A minibinder against the molybdopterin synthase sulfur carrier subunit

An isoleucine on a loop stands out at this site on the molybdopterin synthase sulfur carrier subunit from Actinomycetota. It follows a short aspartate, glycine and glutamate stretch, beside strands that offer a largely nonpolar surface. All structures here are computed, and every outcome is a prediction drawn from a modeled interface, with nothing measured.

Target sequence: MAQVHFSAGLRELTEGLAQVEVDASTVRGLITALDEMFPGVGDRLSEASSVAIDGEIFTDAEYEPVSENSEVHFLDIFQGG

Starting binder, 75 residues: NPPLTPAQSRSVAIRRMQPMLRRVRAGEATPADVERVAEEVRRSLPDPEQAEEYVEFFRAVAPSAFEVQRRAAQQ

Predicted complex (target, then binder):
């Protein structure tokens, strides 16, 4: 399963959890699974365009593949206008 | 000097973080290099709370980049 990490700004939507393990093959699938676990987080993650996969940063990462042992970091960058 | 927009702040931060992460993944950088870039990111962003969020993200991501390098070296 991929290991998903949340920035401090996102943890209010994940019951305070800093990380979870999720089974998915793309960033889009990962976000869908996360929204099932924490209803409402999917909208915030879909609006966030910055995610790191195995130490590499992607913008517009919706279709990027995620492997079984991937480390995925989401950043909430929708602060201010 | 007008404040940076969210997109401008992201560009400023990523422009510094991404090349360093690529060097780490390639085995060309050390933890000290990562910290130097983290401080460069912090100084480059005018909003200290936003700056700290990018720095936290970068520091959280860097171990994954070192792990990629470590696994590649074991092949």
């Amino acid at each position: 399963m991929a290991q998903v990490h949340f920035s401090a700004g996102l943890r209010e939507l994940t019951e305070g959890l800093a990380q979870v393990e999720v089974d998915a093959s793309t960033v889009r699938g990962l976000i869908t699974a996360l929204d099932e676990m924490f209803p409402g987080v999917g909208d915030r993650l879909s609006e966030a365009s910055s995610v790191a996969i195995d130490g590499e940063i992607f913008t517009d990462a919706e279709y990027e593949p995620v492997s079984e042992n991937s480390e995925v970091h989401f950043l909430d960058i929708f602060q201010g206008g | 000097n007008p404040p940076l927009t969210p997109a401008q702040s992201r560009s400023v931060a990523i422009r510094r973080m991404q090349p360093m992460l690529r060097r780490v993944r390639a085995g060309e950088a050390t933890p000290a290099d990562v910290e130097r870039v983290a401080e460069e990111v912090r100084r480059s962003l005018p909003d200290p709370e936003q700056a700290e969020e990018y720095v936290e993200f970068f520091r959280a991501v860097a171990p994954s980049a070192f792990e990629v390098q470590r696994r590649a070296a074991q092949q």

That isoleucine is target I57. At the start, the binder's first helix gathers around it, while the third helix lies across target A52, H73 and L75 and reaches D54 and G55. Each design makes one replacement in the binder and is compared with the parent, the best design up to that point.

Design 1. V68R is expected to hurt. Binder V68, on the third helix, rests against target D54. Arginine keeps that contact and adds a salt bridge, but binder S64 loses its hold on the same aspartate. An exposed ion pair may not repay the cost of ordering a long side chain and disturbing a neighbor.

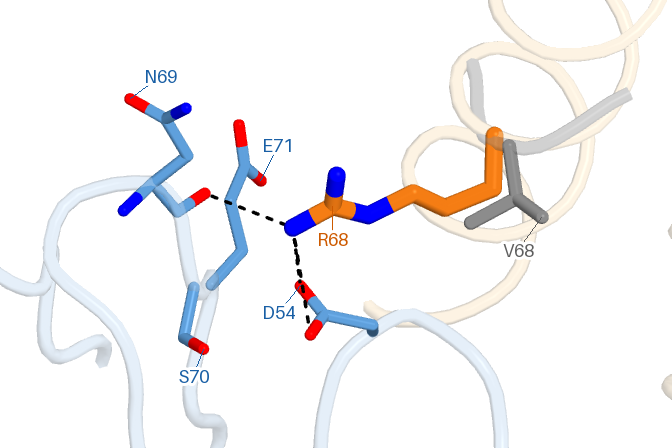
V68R near target D54 and E71, with the old side chain gray, the new one orange and target residues blue. Dashes in these pictures mark polar contacts in a single prediction; the text follows the consensus of the predictions, so the two can differ.

Design 2. R25L leaves predicted binding about the same. On the first helix, binder R25 forms a salt bridge with target E56 and a hydrogen bond to the backbone of D54. Leucine only grazes this loop. Those polar links appear dispensable, although new contacts from binder E53 and F57 may offset their loss.

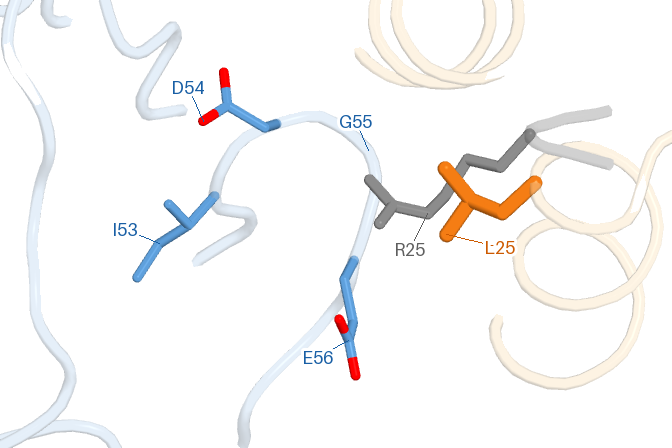
R25L beside target D54, G55 and E56.

Design 3. S64V brings a predicted gain. Serine at this third-helix position touches only target D54, whereas valine also reaches G55 and E71. A compact, branched side chain probably fills the space between loop and strand more fully. Elsewhere, binder E53 gains a hydrogen bond to target S7 and binder F57 meets target F74, while binder A60 loses its backbone bond to target H73. S64V is carried forward.

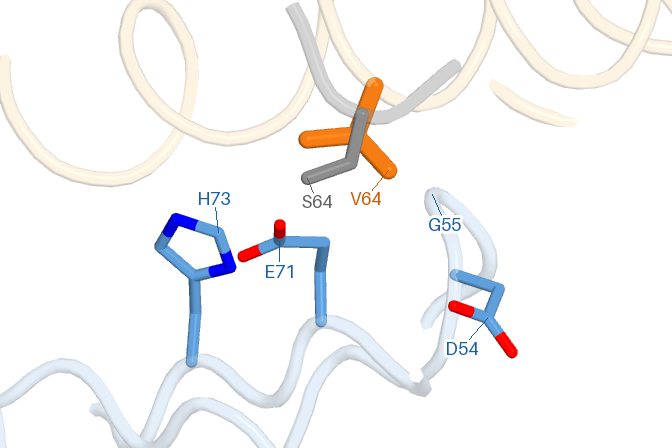
S64V among target D54, G55, E71 and H73.

Design 4. A60T gives a predicted loss. Binder A60 scarcely reaches target H73, and threonine settles against it. However, binder P6 and Q18 no longer pack against target I77 and I57, respectively. Extra bulk here may shift the binder at the expense of contacts farther away.

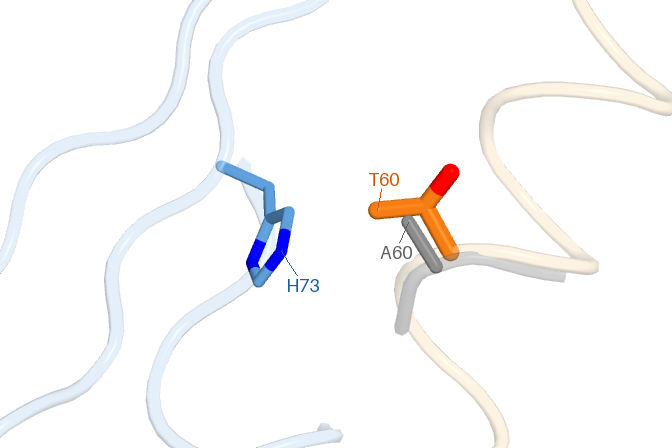
A60T next to target H73.

Design 5. V64L is expected to hurt. Leucine keeps the valine's contacts with target D54 and E71 but gives up G55. Since valine outperforms both serine and leucine, the preference seems to be for a particular shape that can nestle against the glycine.

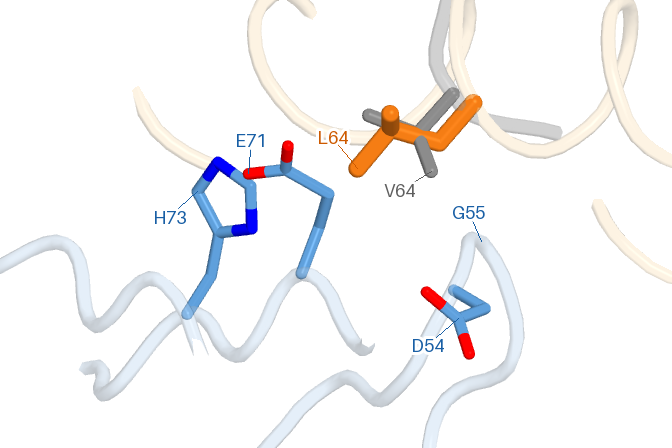
V64L with target D54, G55, E71 and H73.

Design 6. L21K produces a large predicted loss. Binder L21, on the first helix, lies against target I57. Lysine turns to target E56 and forms a salt bridge, and binder Q18 also lets go of I57. The likely cost is the nonpolar cover over the isoleucine, which the new charge pair does not replace.

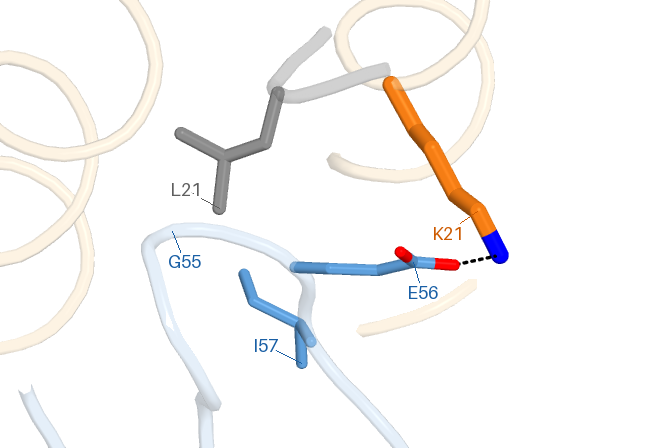
L21K beside target G55, E56 and I57.

Design 7. E53D makes little predicted difference. From the third helix, binder E53 hydrogen-bonds to target S7 and the backbone of G9, and touches A8. The shorter aspartate leaves these and bonds to target Q79. This edge of the site seems to accept alternative polar arrangements.

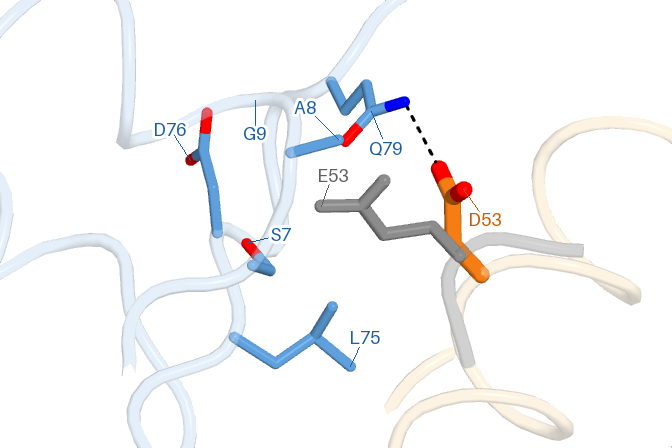
E53D near target S7, A8, G9 and Q79.

Design 8. V37L is expected to help. Position 37 is on the binder's second helix, and neither residue makes a lasting contact with the target. The only change seen is that binder P6 leaves target I77, so the contacts do not explain the gain. Leucine favors helices more than valine does and might steady the fold. The parent now carries V37L/S64V.

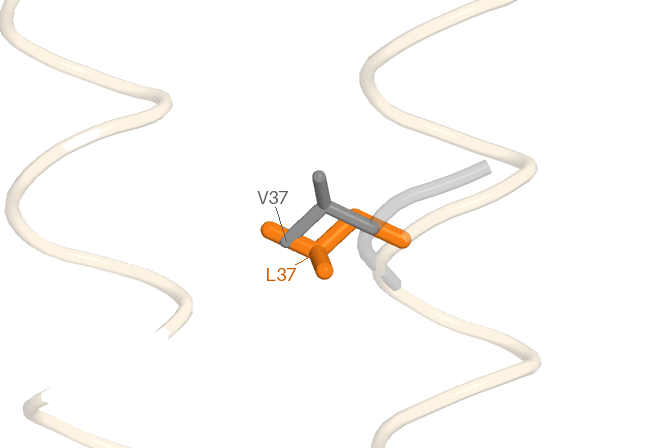
V37L, with no target residue close enough to be drawn.

Design 9. R25L, on the new parent, is again predicted to be neutral. This time leucine lies against target E56, still without the arginine's salt bridge or its bond to the D54 backbone. No new contacts appear elsewhere, which strengthens the inference that the charge at binder position 25 adds little overall.

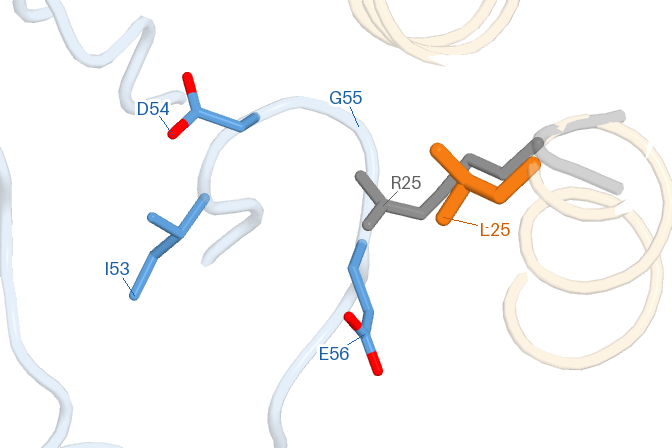
R25L near target D54 and E56.

Design 10. With Q18T, predicted binding hardly moves. Binder Q18, on the first helix, leans on target I57 and hydrogen-bonds to its backbone. Threonine is too short to do more than brush it. Binder L21 remains in place, and perhaps supplies the cover that matters.

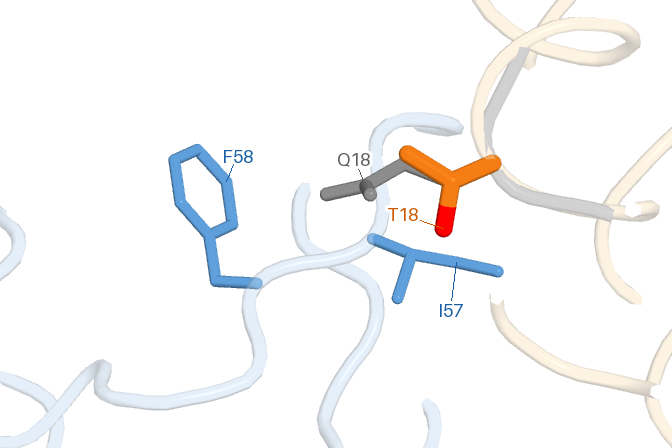
Q18T beside target I57 and F58.

Design 11. Q18R is expected neither to help nor to hurt. Arginine is long and donates hydrogen bonds, and it reproduces both the glutamine's packing on target I57 and its backbone bond. The added positive charge brings no evident benefit.

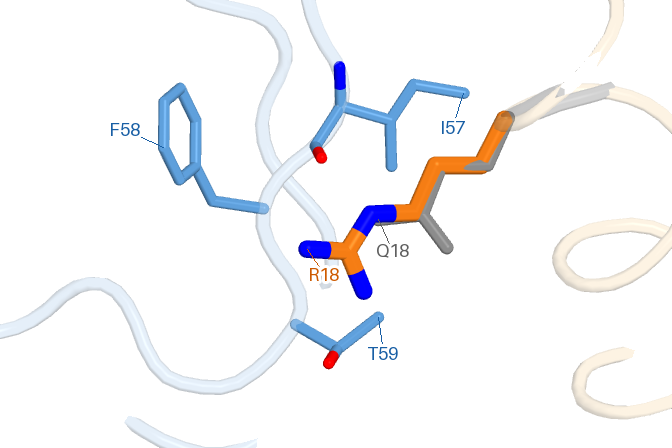
Q18R near target I57, F58 and T59.

Design 12. F57G is expected to hurt badly. Binder F57 extends from the third helix onto target A52, I57, H73, F74 and L75. Glycine retains only a faint touch on L75, and binder E53 loses its contacts with target S7 and A8. Removing the ring probably leaves a cavity in the middle of the interface, and glycine may also loosen the helix.

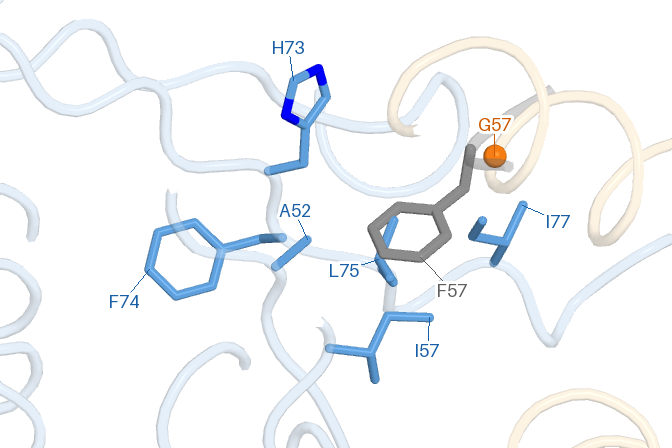
F57G facing target A52, I57, H73, F74 and L75.

Design 13. Q50Y leads to a predicted loss. Binder Q50, on the third helix, touches target F78, as does the tyrosine. Binder E53 and Y54 join in on F78, and binder R10 gains a hydrogen bond to target S50. The contacts do not account for this result, a reminder that a busier interface need not be a better one.

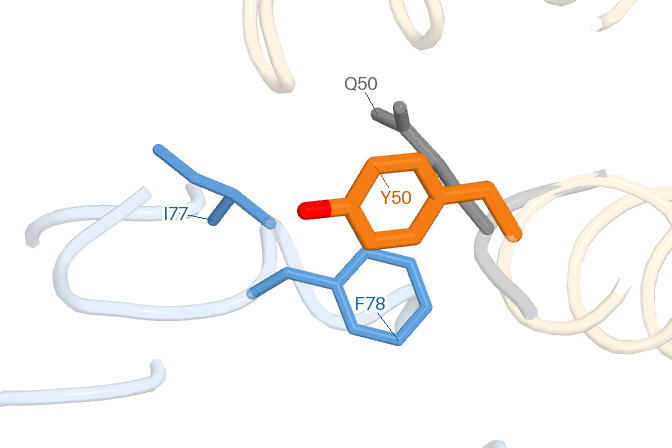
Q50Y beside target I77 and F78.

Design 14. E53D, tried on the current parent, again has no clear predicted effect. Here aspartate preserves the glutamate's hydrogen bonds to target S7 and the backbone of A8 and G9, and it no longer sits close to the like charge of target D76. Any relief seems small, or is balanced as binder Q50 trades its contact with target F78 for a bond to the Q79 backbone.

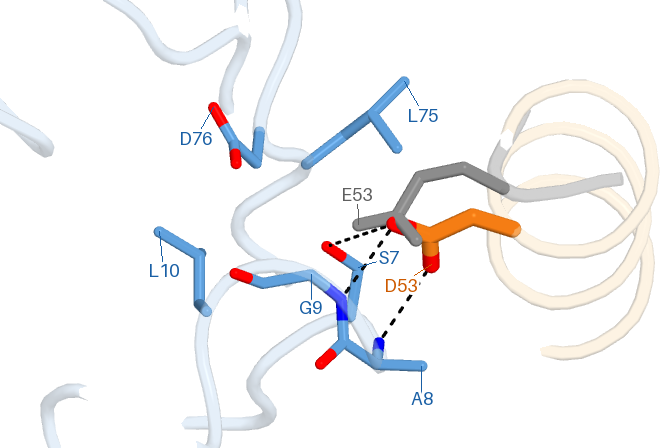
E53D near target S7, A8, G9 and D76.

Design 15. Y54F yields a predicted gain. In the parent, binder Y54 on the third helix rests on target L75 and shows no hydrogen bond to the target. Phenylalanine contacts I77 as well as L75, though binder Q50 leaves target F78. Dropping the hydroxyl probably lets the ring sit more comfortably on these aliphatic side chains. The parent becomes V37L/Y54F/S64V.

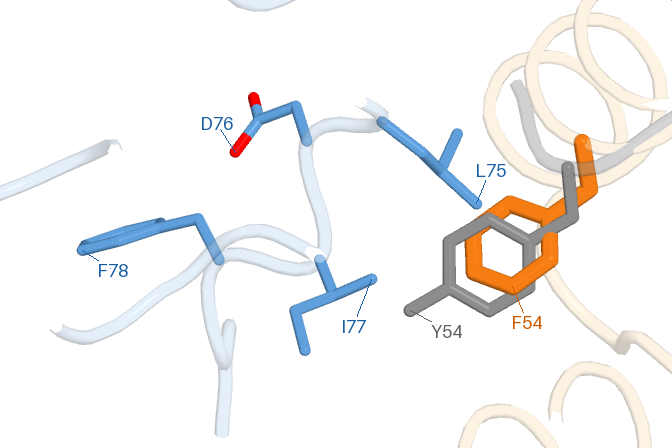
Y54F against target L75 and I77.

Design 16. Q18E leaves the prediction essentially unchanged. Glutamate still lies against target I57 but loses the backbone hydrogen bond. With threonine, arginine and glutamate all tolerated at binder position 18, neither that bond nor a particular charge appears necessary.

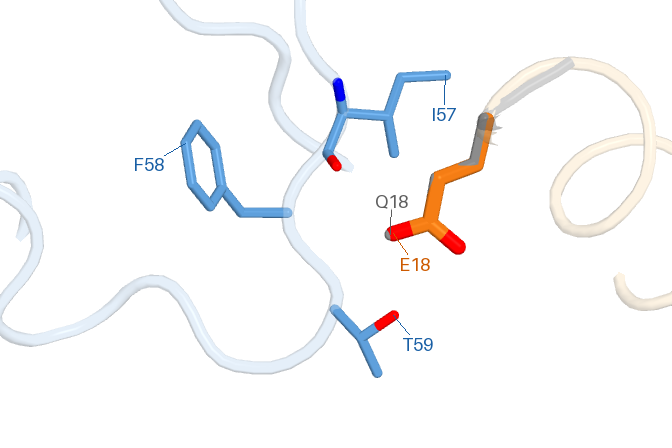
Q18E beside target I57, F58 and T59.

Design 17. For L21N, the predicted loss is large. Asparagine still touches target I57 and adds hydrogen bonds to the backbone of G55 and I57. Those bonds must compete with water, and a small amide offers little nonpolar surface. Together with the lysine result, this suggests that binder position 21 needs to be hydrophobic.

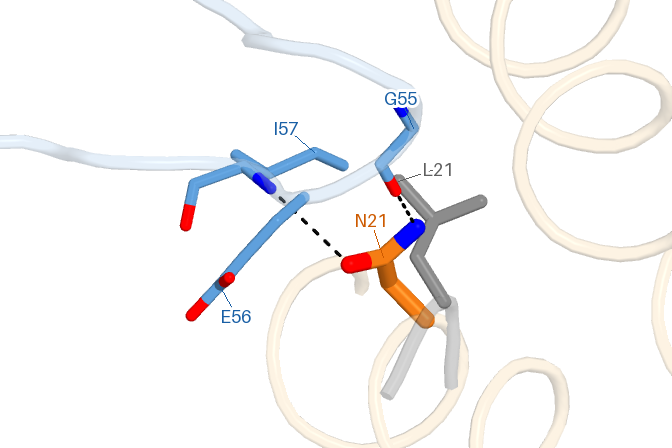
L21N near target G55, E56 and I57.

Design 18. A65R is expected to hurt severely. Binder A65, on the third helix, sits against target G55, where the lack of a side chain allows a close approach. Arginine finds no stable contact, and packing is lost between binder R25 and target E56, binder E53 and target A8, and binder F54 and target I77. The long side chain probably cannot fit and displaces the binder.

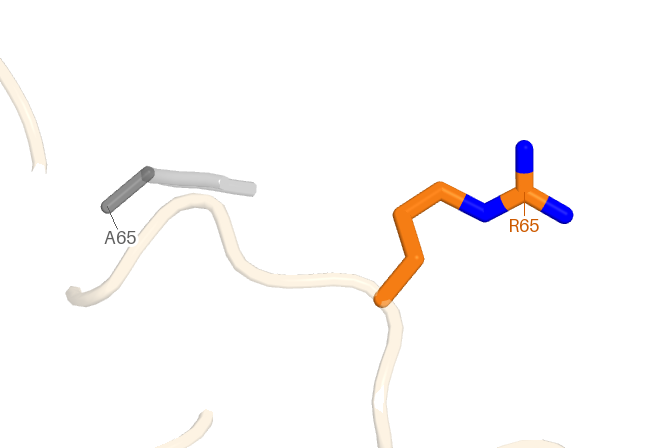
A65R with the old binder laid onto the new pose and no target residue close enough to be drawn.

The best design overall is design 15, V37L/Y54F/S64V. It is predicted to bind far better than the starting binder, and its interface is modeled with confidence.

Final sequence: NPPLTPAQSRSVAIRRMQPMLRRVRAGEATPADVERLAEEVRRSLPDPEQAEEFVEFFRAVAPVAFEVQRRAAQQ

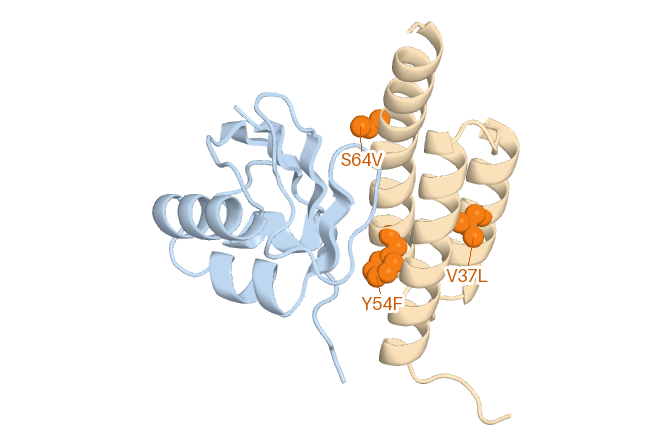
The whole final complex, with the target pale blue, the binder pale orange and the side chains that differ from the start as orange spheres.

The predictions favor a closely fitted, nonpolar interface. Binder L21 covers target I57, binder F57 spans target A52, I57 and H73 to L75, and binder F54 lies on target L75 and I77. Around target D54 and G55 they favor compact side chains on the binder: valine at 64 and 68 and alanine at 65, alongside the untested V61. Leucine is preferred to valine at binder position 37, away from the target. Binder positions 18 and 25 are forgiving, and 53 accepts either acidic residue.

The predictions argue against polar residues at binder position 21, removal of the ring at 57, added bulk at 60, 64 or 65, and tyrosine at 50. The acidic loop of the target invites salt bridges, but those made from binder positions 21 and 68 both come with predicted losses, so preserve the nonpolar fit first.